# Nanobody substitutions at the surface of a Rap1a immunity domain

The target, a Rap1a immunity protein domain-containing protein from Alcaligenaceae: MKKYLAMILIAASPLTTVLAQNVPTAGVTTEAMIQLCKSRTDIESQTFCYGFGEGVYQGYQLGRDPKAAPTVCLPPKGVSRDEVLAEFIKWAMERPQYLQEKAAVTIMRFLPVRFPC

The starting binder, a nanobody (VHH) of 126 residues: QVQLQESGGGLVQPGSSLRLSCAASGFTFSKHDMHWVRQAPGKGPEWVSIIVSKDNATNYATSVKGRFSISRDNPSKTLYLQMNSLRPEDSAVYYCARVGPFPDPFSSLRELFAYRGQGTQVTVSS

Backbone model:
């Protein structure tokens, strides 16, 4: 009797089900990032893509040993954000084995290839 | 160094047309998406339009769609904004703009368009 009353009350909470359906289960995959980022004329999507890539790079910088040699070496003047984004999309679309990986992992495969030391 | 210089603004009546120009130098113009951004007195900047470098695809803010047309001429390194059916609410300083460099660790919405000129004033009043 006590177990049935608790189960009935829990089952009557439809808002929990709706919230769970809208949460990504695997995080942002490379494929999902490419679909969002390739809308070159949508300023909101482009702003997100630039911010995500910047955050991945800064995460690499924070996590690296400052006494170790770097694996990503950007030019001193920097590079165009729209150029790097277009190059990443092309590079990743040519490598379908990465499409289901987390976007951050694929970005960190790309950056050393594009900007070697 | 990146240089952008806007021109073609002025004082006009509602319903008029103007064509803005932007001369670009110090970078490979044909490789970069170009934007127009405007700022009215006492307001934050408002994005107006984009033209994509690779295929010349365009988009516009809802407030100007159907009235404004962005174009570019890569050989002359010039960006244009044709503004038709001008309204008093279009009054602003207009900037041509390019997205800032990667990396830029403390980007704000202001710093997204880190490369822009001094602007050209458009005033629409009767």
């Amino acid at each position: 009797m006590k177990k049935y009353l608790a189960m009935i009350l829990i089952a009557a909470s439809p808002l929990t089900t709706v919230l769970a359906q809208n949460v990504p289960t695997a995080g942002v995959t490379t494929e999902a990032m490419i679909q969002l980022c390739k809308s070159r004329t949508d300023i909101e999507s482009q702003t997100f893509c630039y911010g995500f890539g910047e955050g991945v790079y800064q995460g690499y910088q924070l996590g690296r040993d400052p006494k170790a040699a770097p694996t990503v070496c950007l030019p001193p003047k920097g590079v165009s954000r729209d150029e790097v984004l277009a190059e990443f999309i092309k590079w990743a679309m040519e490598r379908p084995q990465y499409l289901q990986e987390k976007a951050a992992v694929t970005i960190m495969r790309f950056l050393p290839v594009r900007f070697p030391c | 160094q990146v240089q952008l210089q806007e021109s073609g603004g002025g004082l006009v009546q509602p319903g008029s047309s103007l064509r803005l120009s932007c001369a670009a130098s110090g970078f490979t113009f044909s490789k970069h998406d170009m934007h127009w951004v405007r700022q009215a007195p006492g307001k934050g900047p408002e994005w107006v339009s984009i033209i994509v470098s690779k295929d010349n695809a365009t988009n516009y803010a809802t407030s100007v769609k159907g009235r404004f047309s962005i174009s570019r001429d890569n050989p002359s390194k010039t960006l244009y904004l044709q503004m038709n059916s001008l309204r008093p609410e279009d009054s602003a300083v207009y900037y041509c703009a390019r997205v800032g460099p990667f990396p830029d660790p403390f980007s704000s919405l202001r710093e997204l368009f880190a490369y822009r000129g001094q602007g050209t004033q458009v005033t629409v009043s009767s």

The site has three neighbouring parts. Target Arg40, Thr41 and Ile43 meet the binder's CDR2, Asp33 of CDR1 and framework Trp47. A helical face from target Thr47 to Gln58 lies against CDR3, which also reaches the stretch from target Val79 to Val84 and the nearby Leu74 and Leu111.

Numbering is sequential along each chain and follows no antibody scheme. All structures and effects on binding here are computed rather than measured.

## The CDR3 tip and the Arg40 edge

The first variant, D104G in CDR3, scores far below the starting design. Binder Asp104 hydrogen-bonds to target Glu54 through its backbone, which glycine could do in principle, yet the variant has no reliable placement on the target. Glycine may leave the loop too flexible to present that backbone.

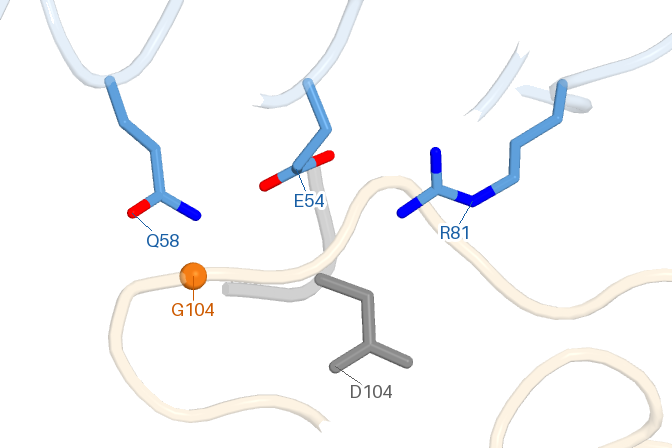
D104G laid onto the earlier design's pose, with the old side chain in gray, the new residue in orange and target Glu54, Gln58 and Arg81 in blue. These views use one predicted model apiece and draw its polar contacts as dashes; a bond that most other predictions lack is treated as absent in the text.

One residue earlier, P103F sends computed binding sharply down. Binder Pro103 rests against target Tyr57 and Leu74, whereas the phenylalanine variant finds no well-defined position. The patch is hydrophobic, but the larger ring probably does not fit with the loop in this shape.

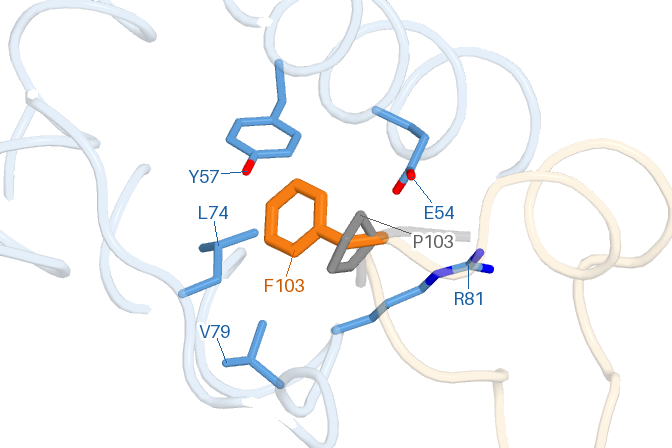
P103F with target Glu54, Tyr57, Leu74, Val79 and Arg81.

In CDR2, V52D gives a much poorer predicted binder. Binder Val52 lies against target Arg40, and although aspartate might seem a natural partner for arginine, the modelled complex becomes uncertain. A carboxylate here may lose its water without reaching a good salt-bridge geometry.

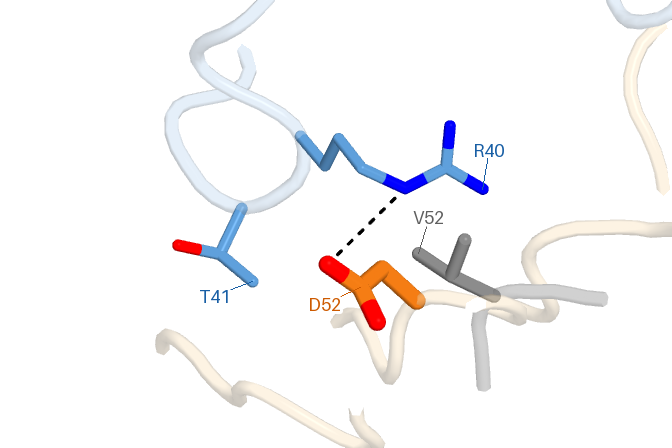
V52D beside target Arg40 and Thr41.

The CDR3 substitution S107Y is expected to enhance affinity greatly, and it becomes the running best. Neither serine nor tyrosine keeps a steady contact with the target, so direct contacts do not explain the gain. The backbone of binder Asp104 does acquire a hydrogen bond to target Arg81, which suggests that tyrosine helps to shape the loop.

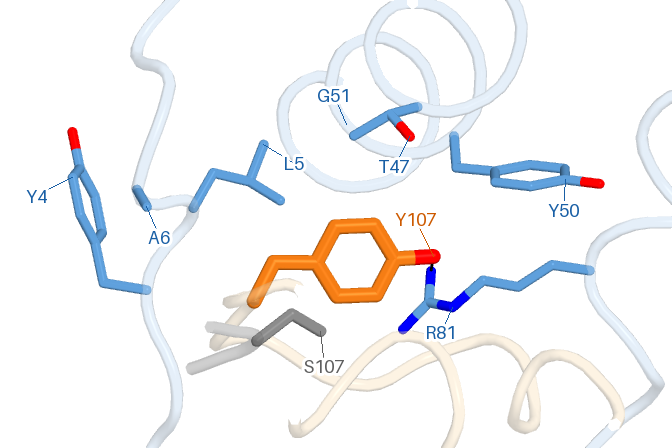
S107Y with target residues including Thr47, Tyr50, Gly51 and Arg81.

## The rim and the hydrophobic centre

With Tyr107 carried forward, K31N in CDR1 leaves computed binding about where it was and is not kept. Binder Lys31 only grazes target Asp82 and Glu83, and asparagine makes no lasting contact. Despite the complementary charges, this peripheral lysine seems to contribute little.

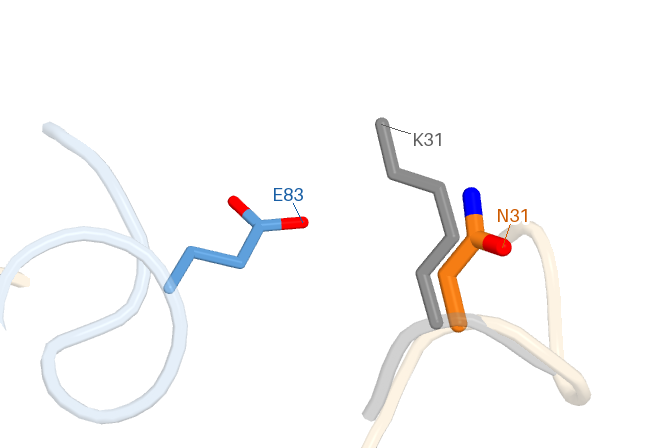
K31N near target Glu83.

F102K, in CDR3, is far inferior to the running best by the score. Binder Phe102 sits among target Glu54, Tyr57, Leu74, Arg81, Val84 and Leu111, with a main-chain hydrogen bond to the backbone of Val79. With lysine, no convincing complex forms. The likely cost is putting a flexible, charged chain into a largely nonpolar pocket that suits a flat ring.

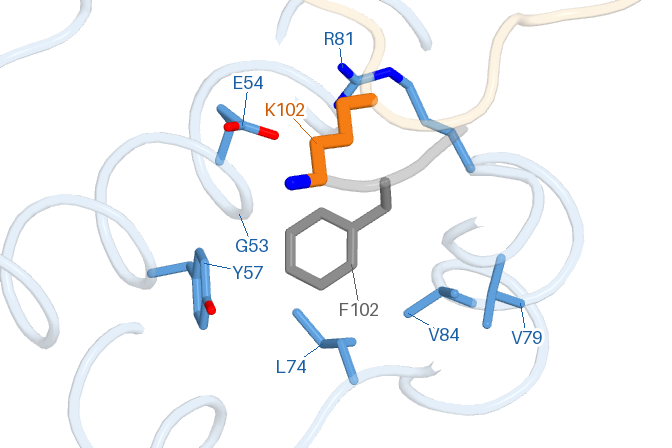
F102K laid onto the earlier pose, among target residues including Tyr57, Leu74, Val79 and Val84.

Pairing T58L in CDR2 with F113M in CDR3 makes computed binding go down steeply. Binder Thr58 only brushes target Thr41, while binder Phe113 leans on target Ile43; the variant's placement is too uncertain to assign new contacts. Losing the aromatic packing could matter, as could disturbing CDR2, but the two cannot be separated.

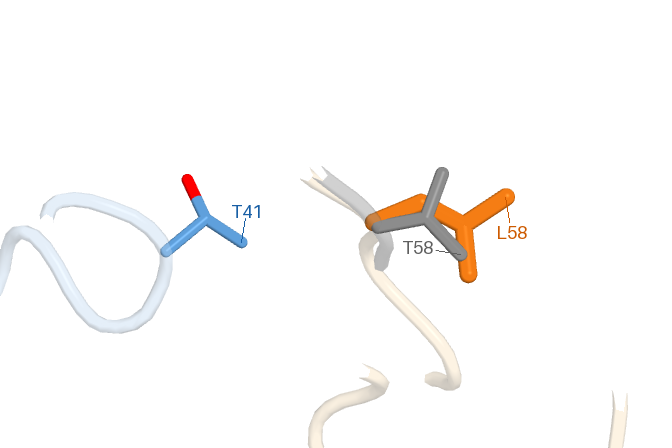
T58L laid onto the earlier pose, beside target Thr41.

The CDR3 pair P101D and P103F scores far below the running best. Binder Pro101 has a backbone hydrogen bond to target Arg81, whereas Asp101 rests on target Val79 instead. Binder Phe103 keeps proline's contacts with target Tyr57 and Leu74, adding Val79 and a backbone hydrogen bond to Glu54. However, the nanobody shifts: its His32 and Leu109 gain contacts, but its Phe102 loses target Tyr57, Leu74 and Leu111. The new ring may be displacing its neighbour, which would fit the result for P103F alone, though Asp101 could contribute.

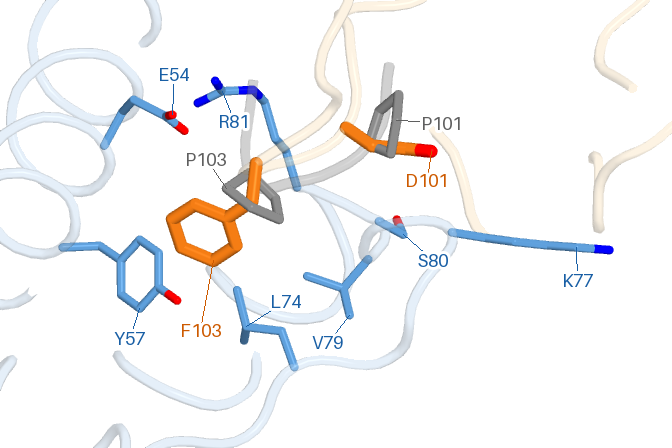
P103F and P101D with target residues including Tyr57, Leu74, Val79 and Arg81.

## Hydrogen bonds and charges along CDR2 and CDR3

N59S, in CDR2, is expected to reduce affinity severely. Binder Asn59 both lies against target Thr41 and hydrogen-bonds to its backbone, and with serine the nanobody cannot be placed reliably. Serine is also polar, but is probably too short to make the same bond.

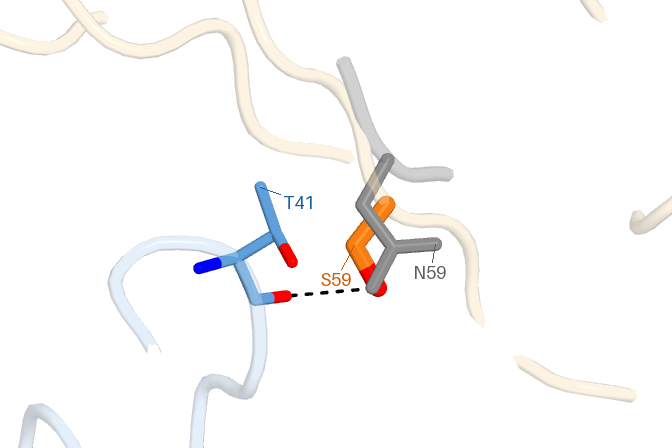
N59S beside target Thr41.

With G100H in CDR3, the nanobody is a far poorer predicted binder. In the running best, binder Gly100 and target Arg81 are hydrogen-bonded backbone to backbone; the histidine variant has no settled binding mode. That close approach may need the small size of glycine, or backbone angles that other residues adopt less readily.

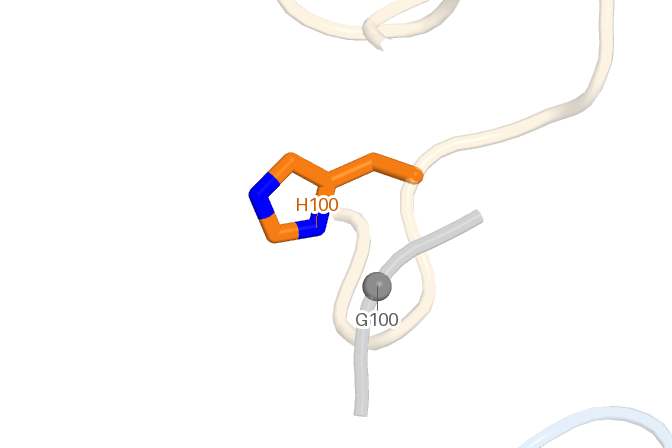
G100H, with no target residue near enough to be drawn.

Combining K54D in CDR2 with D104K in CDR3 makes computed binding go up, and both join Tyr107 in the running best. Binder Lys54 has no steady partner, whereas Asp54 forms a salt bridge with target Arg40, which also pairs with binder Asp33. Binder Lys104 keeps the backbone hydrogen bonds to target Glu54 and Arg81 despite the charge reversal. The salt bridge is the visible difference, but neither substitution is tested alone, so the gain belongs to the pair.

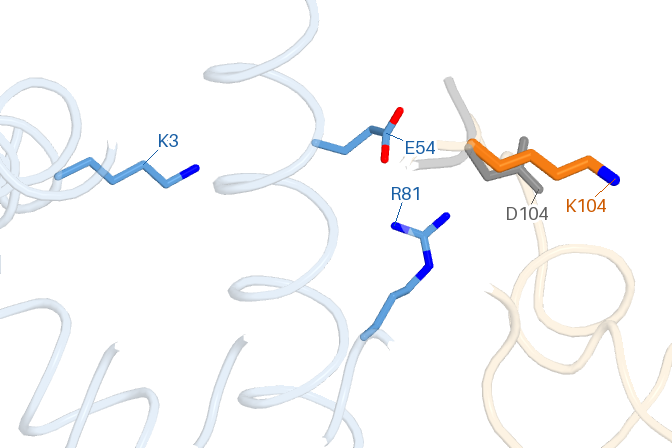
D104K with target Lys3, Glu54 and Arg81.

## The helical face and its flanks

P103G, at the CDR3 tip, scores above the running best and is carried forward. Proline's packing against target Tyr57 and Leu74 gives way to backbone hydrogen bonds with Glu54 and Gln58. Binder Phe102 gains target Gly53 and Val84 while giving up its packing against Val79, and binder Pro105 settles against target Gln58. Glycine has the amide hydrogen that proline lacks and no side chain, which plausibly lets the loop lie closer to the helix.

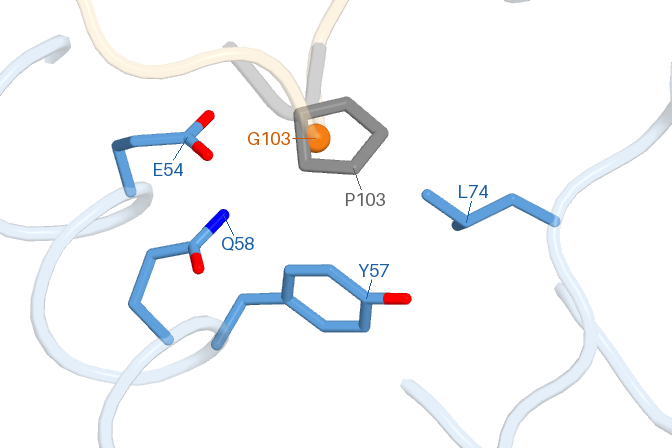
P103G with target Glu54, Tyr57, Gln58 and Leu74.

The variant with V52G in CDR2 and G103A in CDR3 is far inferior by the score. Binder Gly52 hardly reaches target Arg40, where valine was packed. Binder Ala103 loses the hydrogen bonds to target Glu54 and Gln58 and only skims Leu74, while binder Pro105 comes away from Gln58. Even a methyl group may obstruct the approach to the helix, although a loosened CDR2 could share the blame.

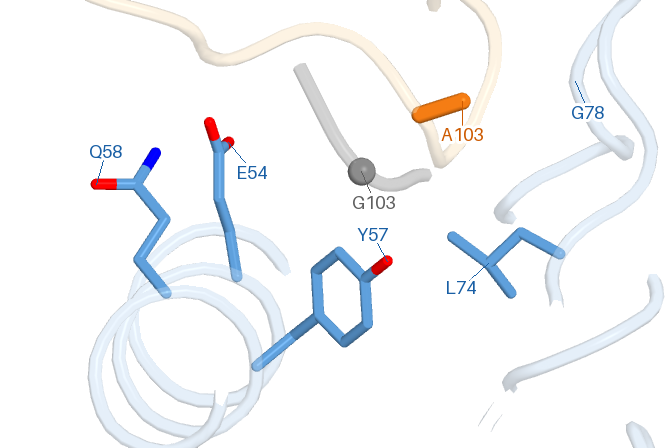
G103A with target Glu54, Tyr57, Gln58, Leu74 and Gly78.

Two tyrosines in CDR3, P101Y and L112Y, give a poorer predicted binder. Binder Tyr101 keeps the backbone bond to target Arg81, hydrogen-bonds to the backbone of Lys77 and lies along Gly78, Val79 and Ser80. Binder Tyr112 retains leucine's contacts with target Thr47 and Tyr50, adding Ile43 and a backbone bond to Arg81. Meanwhile, binder Val99 loses target Tyr50 and Arg81, and binder Pro105 loses target Gln58. The added bulk seems to make its contacts at the expense of the loop's existing fit.

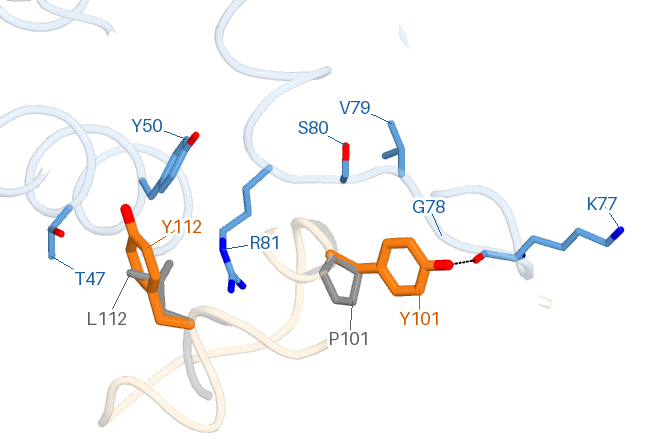
L112Y and P101Y with target Thr47, Tyr50 and the stretch from Lys77 to Arg81.

Computed binding goes down heavily with F106R in CDR3. Binder Phe106 covers target Thr47, Tyr50 and Gly51 and touches Arg81, while the arginine variant has no dependable docking position. A glycine in a helix leaves a shallow hollow well suited to a ring. Arginine probably fills it poorly and brings a positive charge close to target Arg81.

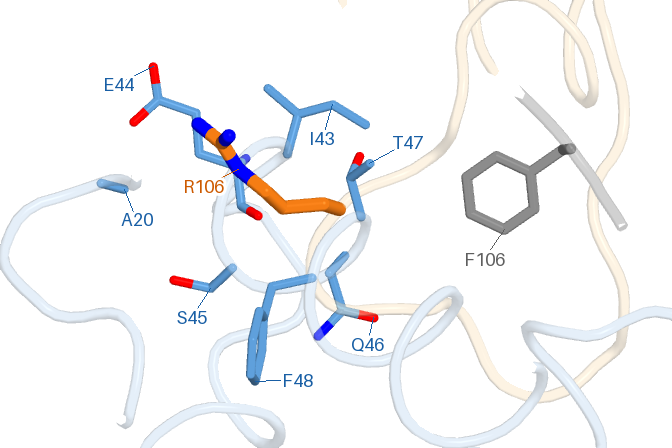
F106R laid onto the earlier pose, with target residues including Ile43, Gln46, Thr47 and Phe48.

P101L with K104E, both in CDR3, scores about level with the running best, which stays unchanged. Binder Leu101 adds packing against target Gly78 and Val79 and keeps its backbone bond to Arg81, though binder Phe106 loses touch with target Thr47. Binder Glu104 makes the same backbone bonds to target Glu54 and Arg81 as lysine. Since aspartate, lysine and glutamate all support these bonds, the main chain at position 104 appears to matter more than the charge.

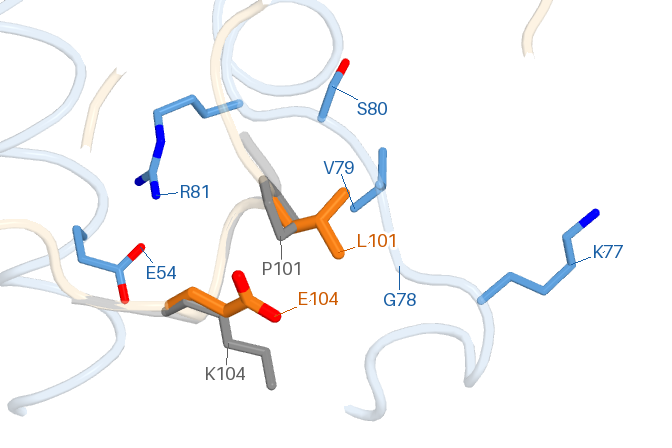
P101L and K104E with target Glu54 and the stretch from Lys77 to Arg81.

Back in CDR2, V52A makes no appreciable difference to predicted affinity and is not adopted. Alanine trades valine's packing against target Arg40 for glancing contact with Arg40 and Thr41, while binder Ser53 gains a hydrogen bond to Arg40 that may compensate. Valine's full bulk therefore looks dispensable, and the earlier result with aspartate more likely reflects its charge than lost packing.

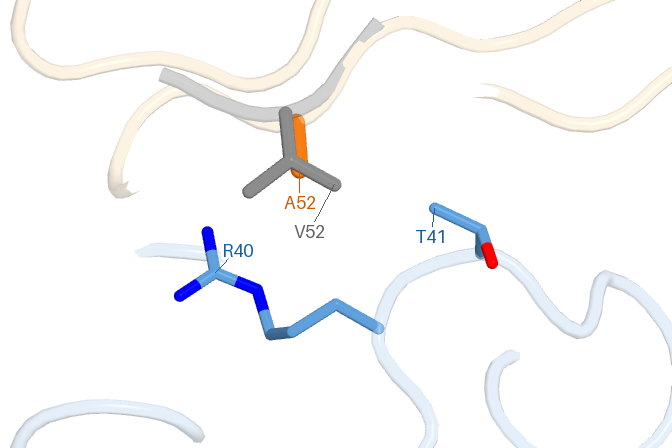
V52A beside target Arg40 and Thr41.

Together, G100Q and P105H in CDR3 are expected to reduce affinity greatly. Binder Gly100 pairs with the backbone of target Arg81, and binder Pro105 rests on target Gln58; once both are replaced, the predicted arrangement is unreliable. This agrees with G100H in suggesting that position 100 needs glycine, but the loss of proline may also count.

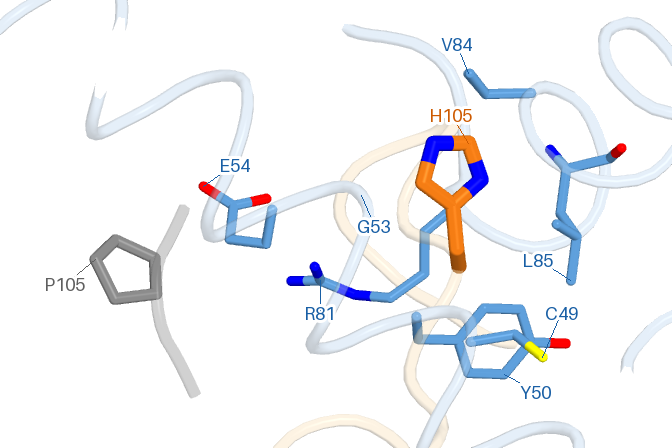
P105H laid onto the earlier pose, with target residues including Tyr50, Gly53, Glu54 and Arg81.

## The interface as a whole

The best design overall carries K54D, P103G, D104K and S107Y. It scores far above the start, and its interface is predicted with confidence.

Its sequence is: QVQLQESGGGLVQPGSSLRLSCAASGFTFSKHDMHWVRQAPGKGPEWVSIIVSDDNATNYATSVKGRFSISRDNPSKTLYLQMNSLRPEDSAVYYCARVGPFGKPFYSLRELFAYRGQGTQVTVSS

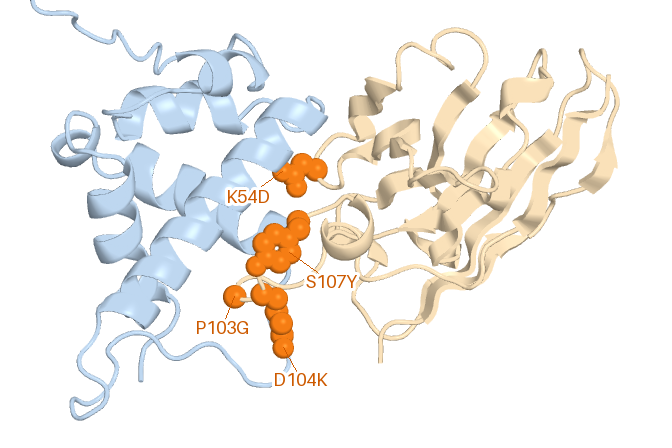
The whole final complex, with the target in pale blue, the binder in pale orange and the side chains that differ from the start as orange spheres.

Against this target, the predictions favor a CDR3 with two aromatic anchors: Phe102 in the pocket lined by target Tyr57, Leu74, Val84 and Leu111, and Phe106 over target Thr47, Tyr50 and Gly51. Binder Val99 and Leu112 add aliphatic packing around target Tyr50. The polar contacts of CDR3 come from its backbone, which bonds to target Glu54, Gln58, Val79 and Arg81, and the loop does best with glycine at 100 and 103. Position 104 accommodates either charge, and tyrosine is preferred to serine at 107, apparently for an indirect reason.

At the other edge, the predictions favor Asn59 against the backbone of target Thr41 and a small nonpolar residue, valine or alanine, at binder position 52. The best design also meets target Arg40 with two acidic side chains, Asp33 and Asp54. Binder position 31 tolerates asparagine, and 101 accepts leucine, at least alongside Glu104.

The changes to avoid in the binder are a positive charge in place of either aromatic anchor, bulk at 100 or 103, glycine at 104, aspartate at 52 and shortening Asn59 to serine. Larger side chains that add contacts are not expected to help when they pull the rest of CDR3 out of place.